Mutations in a minibinder against a CoA-binding domain-containing protein

The target is a CoA-binding domain-containing protein from Gemmataceae, or possibly one domain of it.

Target sequence: MAQPTIAIIGASADRAKFSNKAIRAYLKAGYTVYPVHPTATTIEGLTVYPNVAALPVSQLDRASLYLPPAIGVTVLPDLAKLQIGELYLNPGADGPEVIAKAQELGLNALQACSLIAAGFHDDPDA

Starting minibinder, 65 residues: SNPGYPYRITIEVRYILDGVPMVMRQVVPVKEKKSEDRIRKLLEDQKKEVGPDALKEIKLELRPQ

Structure prediction before any mutation:
């Protein structure tokens, strides 16, 4: 059974961070979740990948960016090598340079909160 | 059409990112009216991560569908 897939780029082990909340929300929503972080090895019991090129897939249903714009813009060329349904540029990651580069690369980028897109707000325990 | 989702919420968030005015707009189907409060709280909490020059306005509009 193929589950929908998401990469969380700029993942964090800090449960107060929105990138961590997104990992937990997407797991609850039935997604296979790939956290990406340059040095962490495990987050929320999941294997962490050091960069987008290391991801074990050629296709993602979603990718979600939680990086400052100057850093996030540098990740986009590797994302463009994948078939990505939707790229979420969360508030704080959606700088004009990131939007412009995503457009140049043909990425389907959305200025949107990926946590809200997970539907977690309908969970009575959220 | 989204069966089981009698409402939708239109979200508009205005903020400053690195000195640049930004607007995020998102539409999301929701199961109940209380989802508006949960989304507002989530966005208010997310403001804290955007930075010191950050959030100017959250506008939410709940409508049946």
């Amino acid at each position: 059974m193929a589950q929908p897939t998401i990469a969380i780029i700029g993942a964090s082990a800090d449960r107060a961070k929105f990138s961590n909340k997104a990992i937990r929300a997407y797991l609850k929503a039935g997604y296979t979740v790939y956290p990406v972080h340059p040095t962490a090895t495990t987050i929320e019991g999941l294997t962490v990948y050091p960069n987008v090129a290391a991801l074990p897939v050629s296709q993602l249903d979603r990718a979600s960016l939680y990086l400052p714009p100057a850093i996030g813009v540098t990740v986009l060329p590797d994302l463009a090598k994948l078939q990505i349904g939707e790229l979420y540029l969360n508030p704080g990651a959606d700088g004009p340079e990131v939007i412009a580069k995503a457009q140049e690369l043909g990425l389907n980028a959305l200025q949107a909160c990926s946590l809200i897109a997970a539907g977690f707000h309908d969970d009575p325990d959220a | 059409s989204n069966p089981g989702y009698p409402y939708r919420i239109t979200i508009e968030v205005r903020y400053i990112l690195d000195g640049v005015p930004m607007v995020m707009r998102q539409v999301v189907p929701v199961k109940e009216k209380k989802s508006e409060d949960r989304i507002r709280k989530l966005l208010e909490d997310q403001k804290k991560e955007v930075g010191p020059d950050a959030l100017k306005e959250i506008k939410l509009e709940l409508r049946p569908q």

All structures and changes in binding described here are computed predictions, not measurements.

1. L17Q/V30R is predicted to bind far worse than the starting design, which is the reference until a mutant scores above it. Binder L17 rests against target P69 and G92, whereas the polar glutamine lies by G95 and P96. R30 trades valine's contact with target H121 for G119 and a hydrogen bond to the F120 backbone, and binder K31 loses target D122. Either mutation could be responsible.

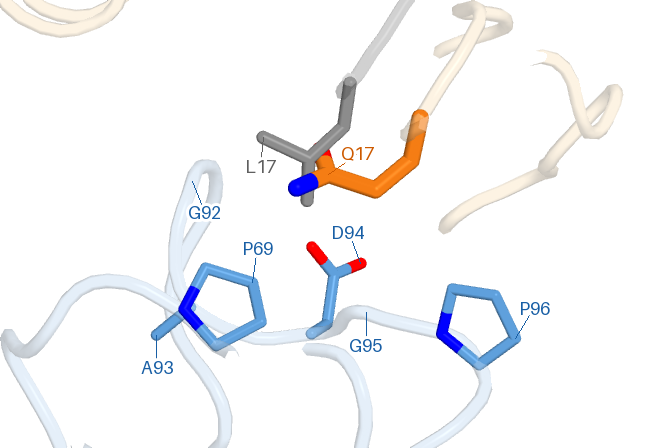
L17Q near target P69, G92, G95 and P96, with the old side chain gray, the new one orange and target residues blue. Only one of the repeated predictions is pictured each time, with dashes for its possible hydrogen bonds; the discussion ignores those that don't recur across predictions.

2. V23I/D45E is predicted to be neutral and is not kept. Binder position 23 hydrogen-bonds to target Q111 through its backbone, which isoleucine does as valine did. The longer E45 retains both the negative charge and the contact with target F18.

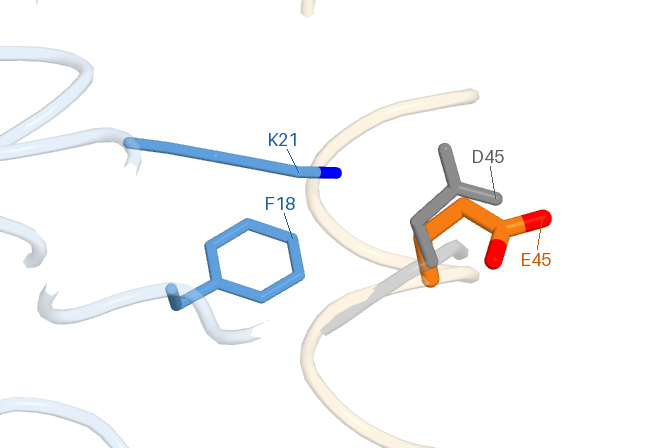
D45E beside target F18 and K21.

3. V23Y/R25S scores about level with the reference, which stays. The backbone bond to target Q111 survives even with tyrosine, suggesting that the side chain at binder position 23 matters little. Position 25 only grazes Q111, whether arginine or serine.

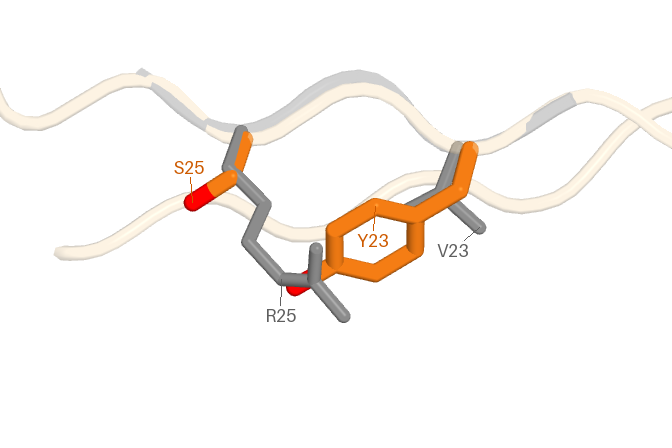
V23Y/R25S, with no target residue near enough to be drawn.

4. I11E/I39G is predicted to be strongly deleterious. The binder's isoleucines touch target I116 and H121, respectively. E11 instead meets target A112 and bonds to the C113 backbone, while G39 hardly reaches H121. The binder shifts, and its Y15 loses target P91 and D94. Removing hydrophobic bulk probably undermines the fit, and glycine may also loosen the helix.

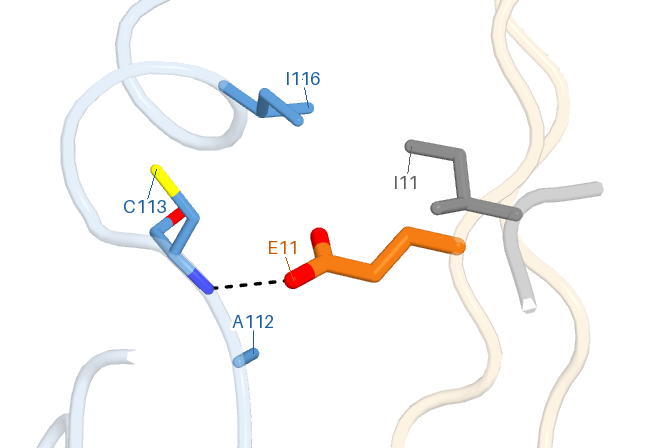
I11E with target A112, C113 and I116.

5. Q46H/V50I is predicted to bind about as well as the reference and is set aside. H46 keeps glutamine's contacts with target F18 and P91 and adds a hydrogen bond to the P91 backbone. I50 retains target P91 but loses G92. These changes may offset each other, or both may be minor.

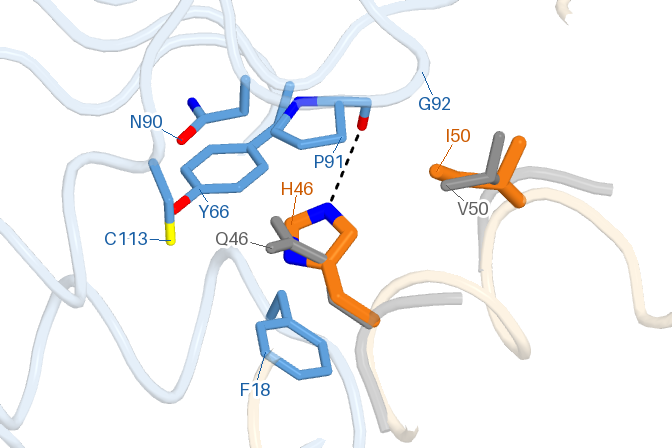
Q46H/V50I near target F18, P91 and G92.

6. For K34R/S35D the predicted effect is neutral, and the reference stands. Neither residue at binder position 34 has a lasting contact with the target. D35 gives up serine's hydrogen bond to target D122 and lies against H121, while binder K31 and R38 lose their bonds to D122 and H121, respectively. This polar network appears dispensable.

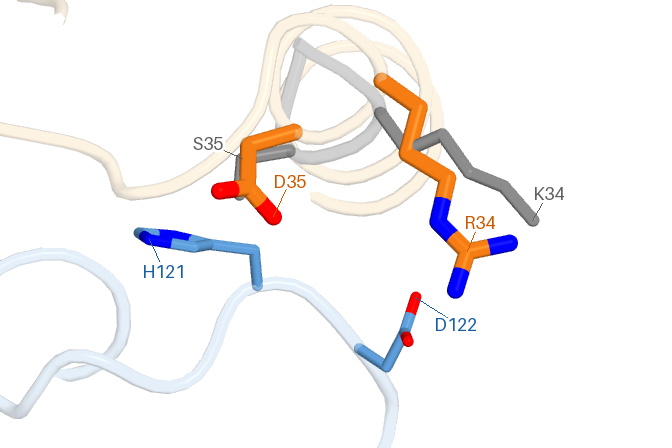
K34R/S35D with target H121 and D122.

7. L17V/S35W scores below the reference. Like glutamine earlier, V17 leaves target P69 and G92 for G95 and P96, so leucine's shape may matter as well as its hydrophobicity. W35 replaces the bond to target D122 with a contact to F120, and binder V23 loses its backbone bond to target Q111. The cost cannot be assigned to one mutation.

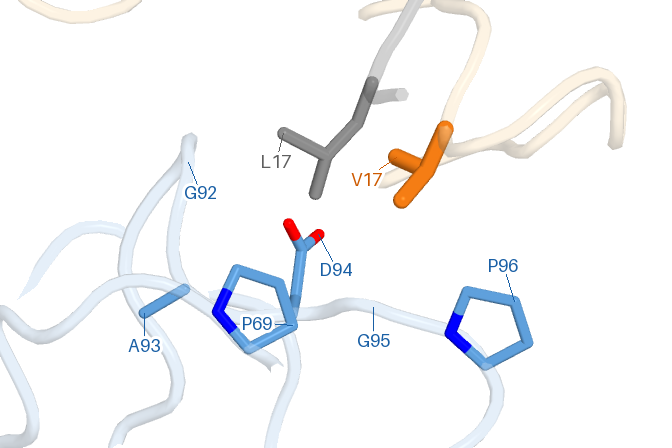
L17V beside target P69 and the stretch from G92 to P96.

8. M22H/V50Y is predicted to bind much worse. The flexible binder M22 spans target D94 and P96, but histidine reaches only G95. Y50 keeps valine's contacts with target P91 and G92, though its ring may be hard to accommodate. The binder's backbone bond to target Q111 also disappears.

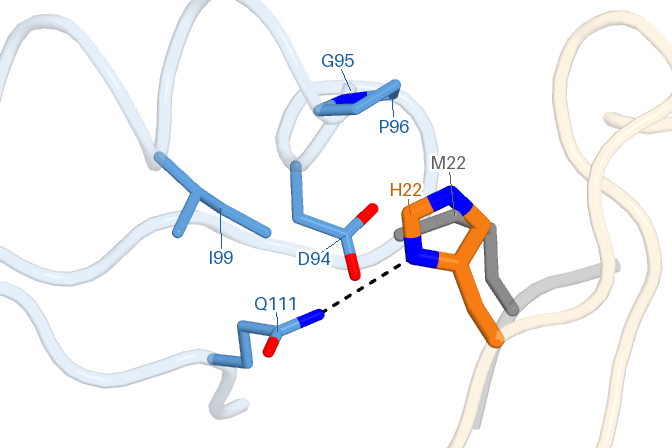
M22H near target D94, G95, P96 and Q111.

9. Q26I/R38I scores far below the reference. The side chains of binder Q26 and R38 hydrogen-bond to the target backbone at C113 and H121, respectively, which isoleucine cannot do. The mutant cannot be placed reliably, so its contacts are unknown. Since K34R/S35D loses the R38 bond without evident cost, Q26 may supply the more important one.

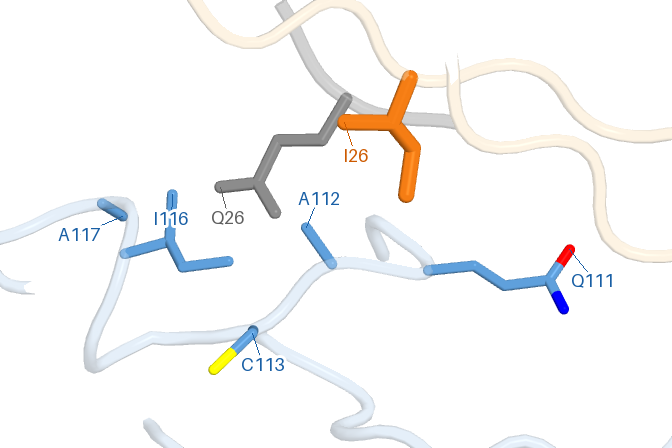
Q26I with target A112, C113 and I116.

10. M24L/D45P is predicted to be highly deleterious. The contacts do little to explain this: L24 still meets target P91, Q111 and A112, P45 still meets F18, and only binder V50's contact with target G92 is lost. Proline, lacking a backbone NH, plausibly disrupts the binder's helix, although the branched leucine may also contribute.

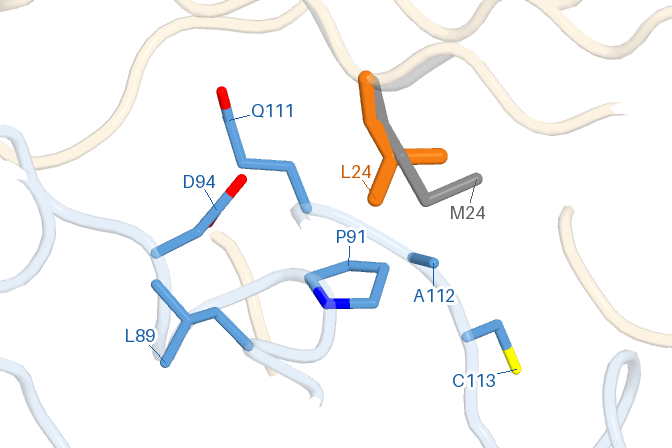
M24L among target P91, Q111 and A112.

11. With I39W/Q46H, the design is predicted to bind far worse. Where I39 simply touches target H121, tryptophan bonds to its backbone and reaches I116 and P124. H46 loses target P91, and binder V23 and M24 lose target Q111. Q46H is tolerated alongside V50I, so the likelier cause is the large indole unsettling the interface.

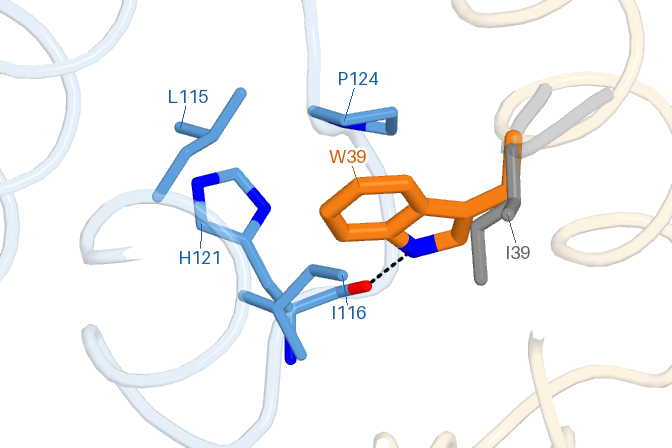
I39W near target I116, H121 and P124, with the old binder laid onto the new pose.

12. S35D/P52L is predicted to bind better and becomes the reference. Binder P52, in a loop, has no stable target partner, whereas leucine reaches target P91. D35 loses serine's bond to target D122 and only brushes F120, and binder K31 and R38 lose the same bonds as in the neutral K34R/S35D. That comparison points toward the new hydrophobic contact, though P52L is not tested alone.

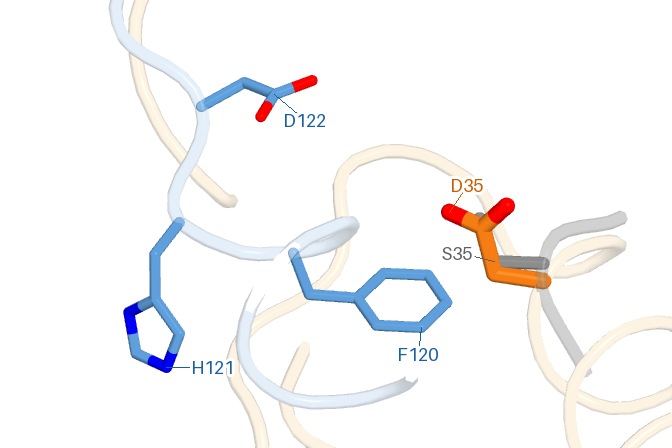
S35D beside target F120, H121 and D122.

13. D45E/E49V scores far below the new reference. Binder E49 lies against target K17 and F18 and hydrogen-bonds to the F18 backbone; valine merely touches F18. E45 keeps its own F18 contact and is tolerated in V23I/D45E, so losing the reach and carboxylate of E49 is the probable cause.

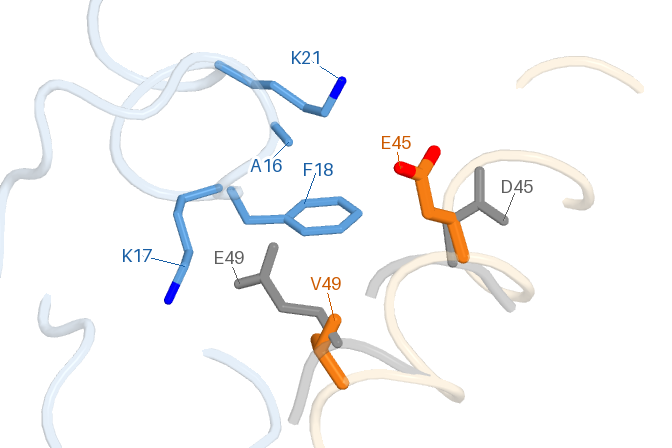
D45E/E49V with target A16, K17, F18 and K21.

14. M22G/Q46L is predicted to be deleterious. Glycine removes methionine's contacts with target D94 and P96, and nearby binder M24 loses target Q111. L46 still touches target F18 and P91, which makes the missing side chain and a more flexible strand at position 22 the simpler, though unproven, explanation.

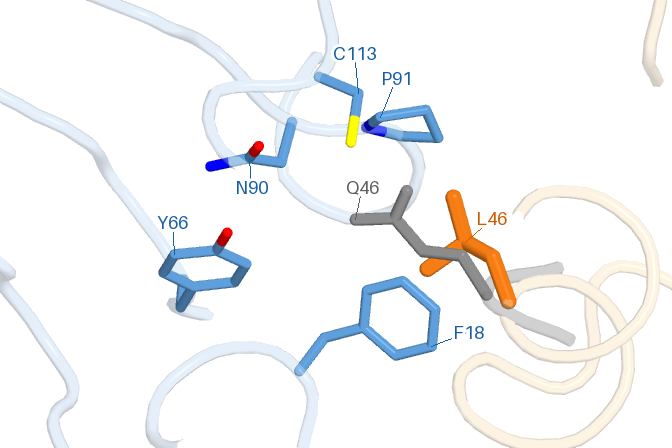
Q46L near target F18, P91 and C113.

15. I39L/E49R is predicted to bind much worse. In this reference binder I39 touches target F120, and binder E49 accepts a hydrogen bond from the target F18 backbone. Arginine cannot serve as that acceptor and may be repelled by target K17. The mutant has no trustworthy modelled placement to confirm this or to clear I39L.

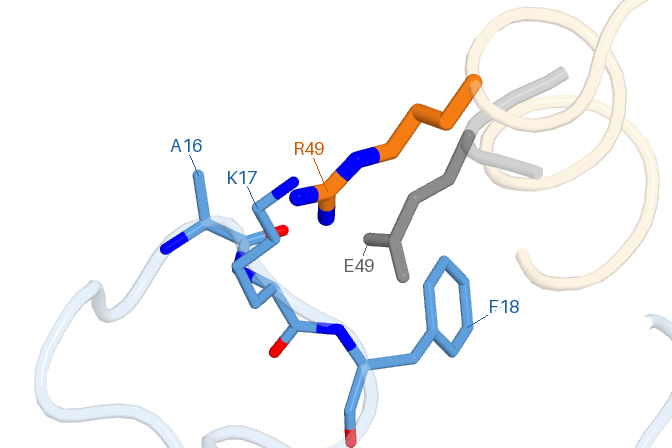
E49R by target A16, K17 and F18, with the mutant laid onto the reference pose.

16. M22E/E49H also scores far below the reference. Its position on the target is uncertain, leaving only the old contacts as a guide. E22 would bring a negative charge beside target D94, and H49 would probably be a poor substitute for glutamate at target K17 and F18.

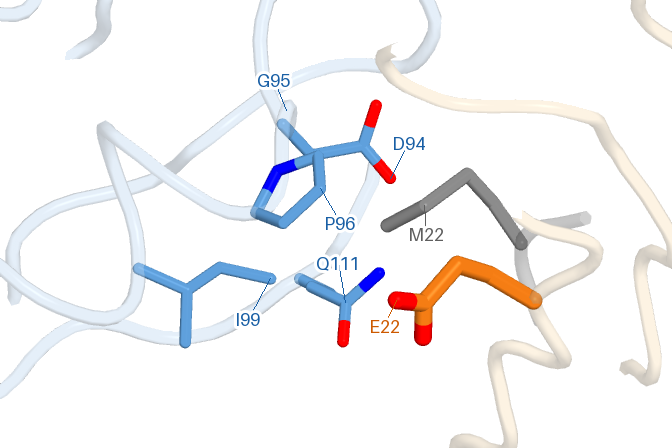
M22E by target D94, P96 and Q111, with the mutant laid onto the reference pose.

17. K47F/L55Y is predicted to be beneficial and is carried forward as the reference. Binder K47 makes no consistent target contact, but F47 settles against target P91, and binder Q46 gains target C113. Binder Y15 and L52 give up P91. Aromatic rings pair well with proline, which may explain the gain. Position 55 has no steady target contact before or after, though tyrosine could help through the binder's fold.

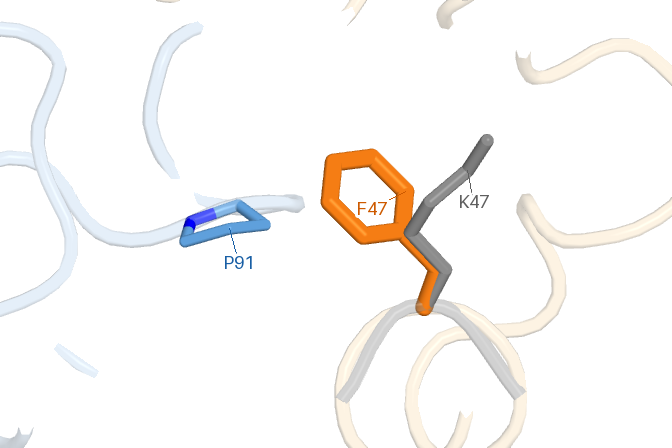
K47F beside target P91.

18. D35E/R38E is predicted to be neutral and is not adopted. Both binder positions stay against target H121, and E35 adds a hydrogen bond to it. E38 replaces arginine's salt bridge to target D122 with a close pairing of like charges. The new bond may compensate, or charge may matter little here.

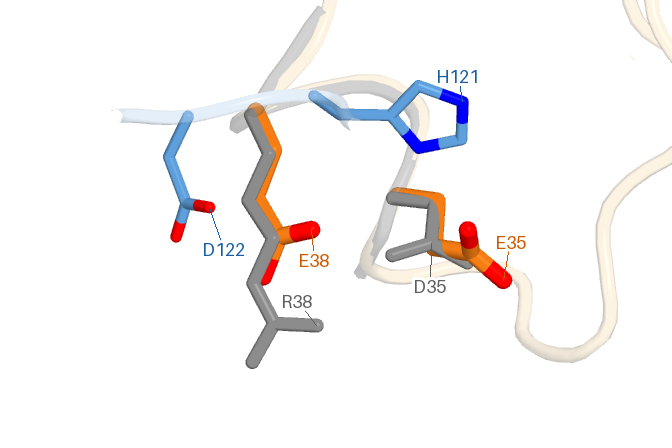
D35E/R38E with target H121 and D122.

The best design overall is mutant 17, which carries S35D/K47F/P52L/L55Y. It is predicted to bind better than the start, and its interface is modelled with confidence.

Final sequence: SNPGYPYRITIEVRYILDGVPMVMRQVVPVKEKKDEDRIRKLLEDQFKEVGLDAYKEIKLELRPQ

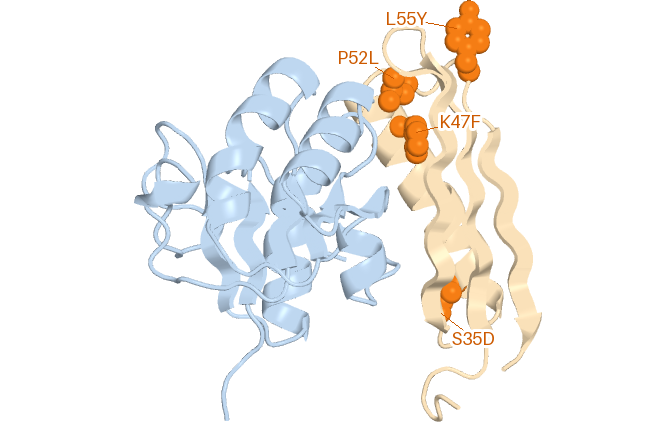
The final complex, with the target pale blue, the binder pale orange and side chains that differ from the start as orange spheres.

The predictions favor hydrophobic cover for target P91. Both improved mutants bring a nonpolar side chain to it, first L52 and then F47, although each comes with a second mutation. Binder M24 and Q46 also meet P91, and the adjoining target loop is held by L17 and V50 at G92, a hydrogen-bonding Y15 at D94, and a long, uncharged M22 across D94 and P96. Target I116 sits among the binder's aliphatic I11, V28, L42 and L43, with a medium-sized I39 at target H121.

They also favor keeping the polar side chains that bond to the target backbone, E49 at F18 and Q26 at C113, along with the bond from the binder's backbone at position 23 to target Q111. The side chains at binder positions 23, 25 and 34 look permissive, as do the polar contacts around target D122.

Because every mutant is a pair, the changes to avoid are inferred: shortening L17 or making it polar, replacing M22 or E49, charging position 11, removing the hydrogen-bonding group of Q26, and putting proline in the helix. I39 is also best left alone, since mutants carrying glycine, tryptophan or even leucine there are all predicted to bind far worse.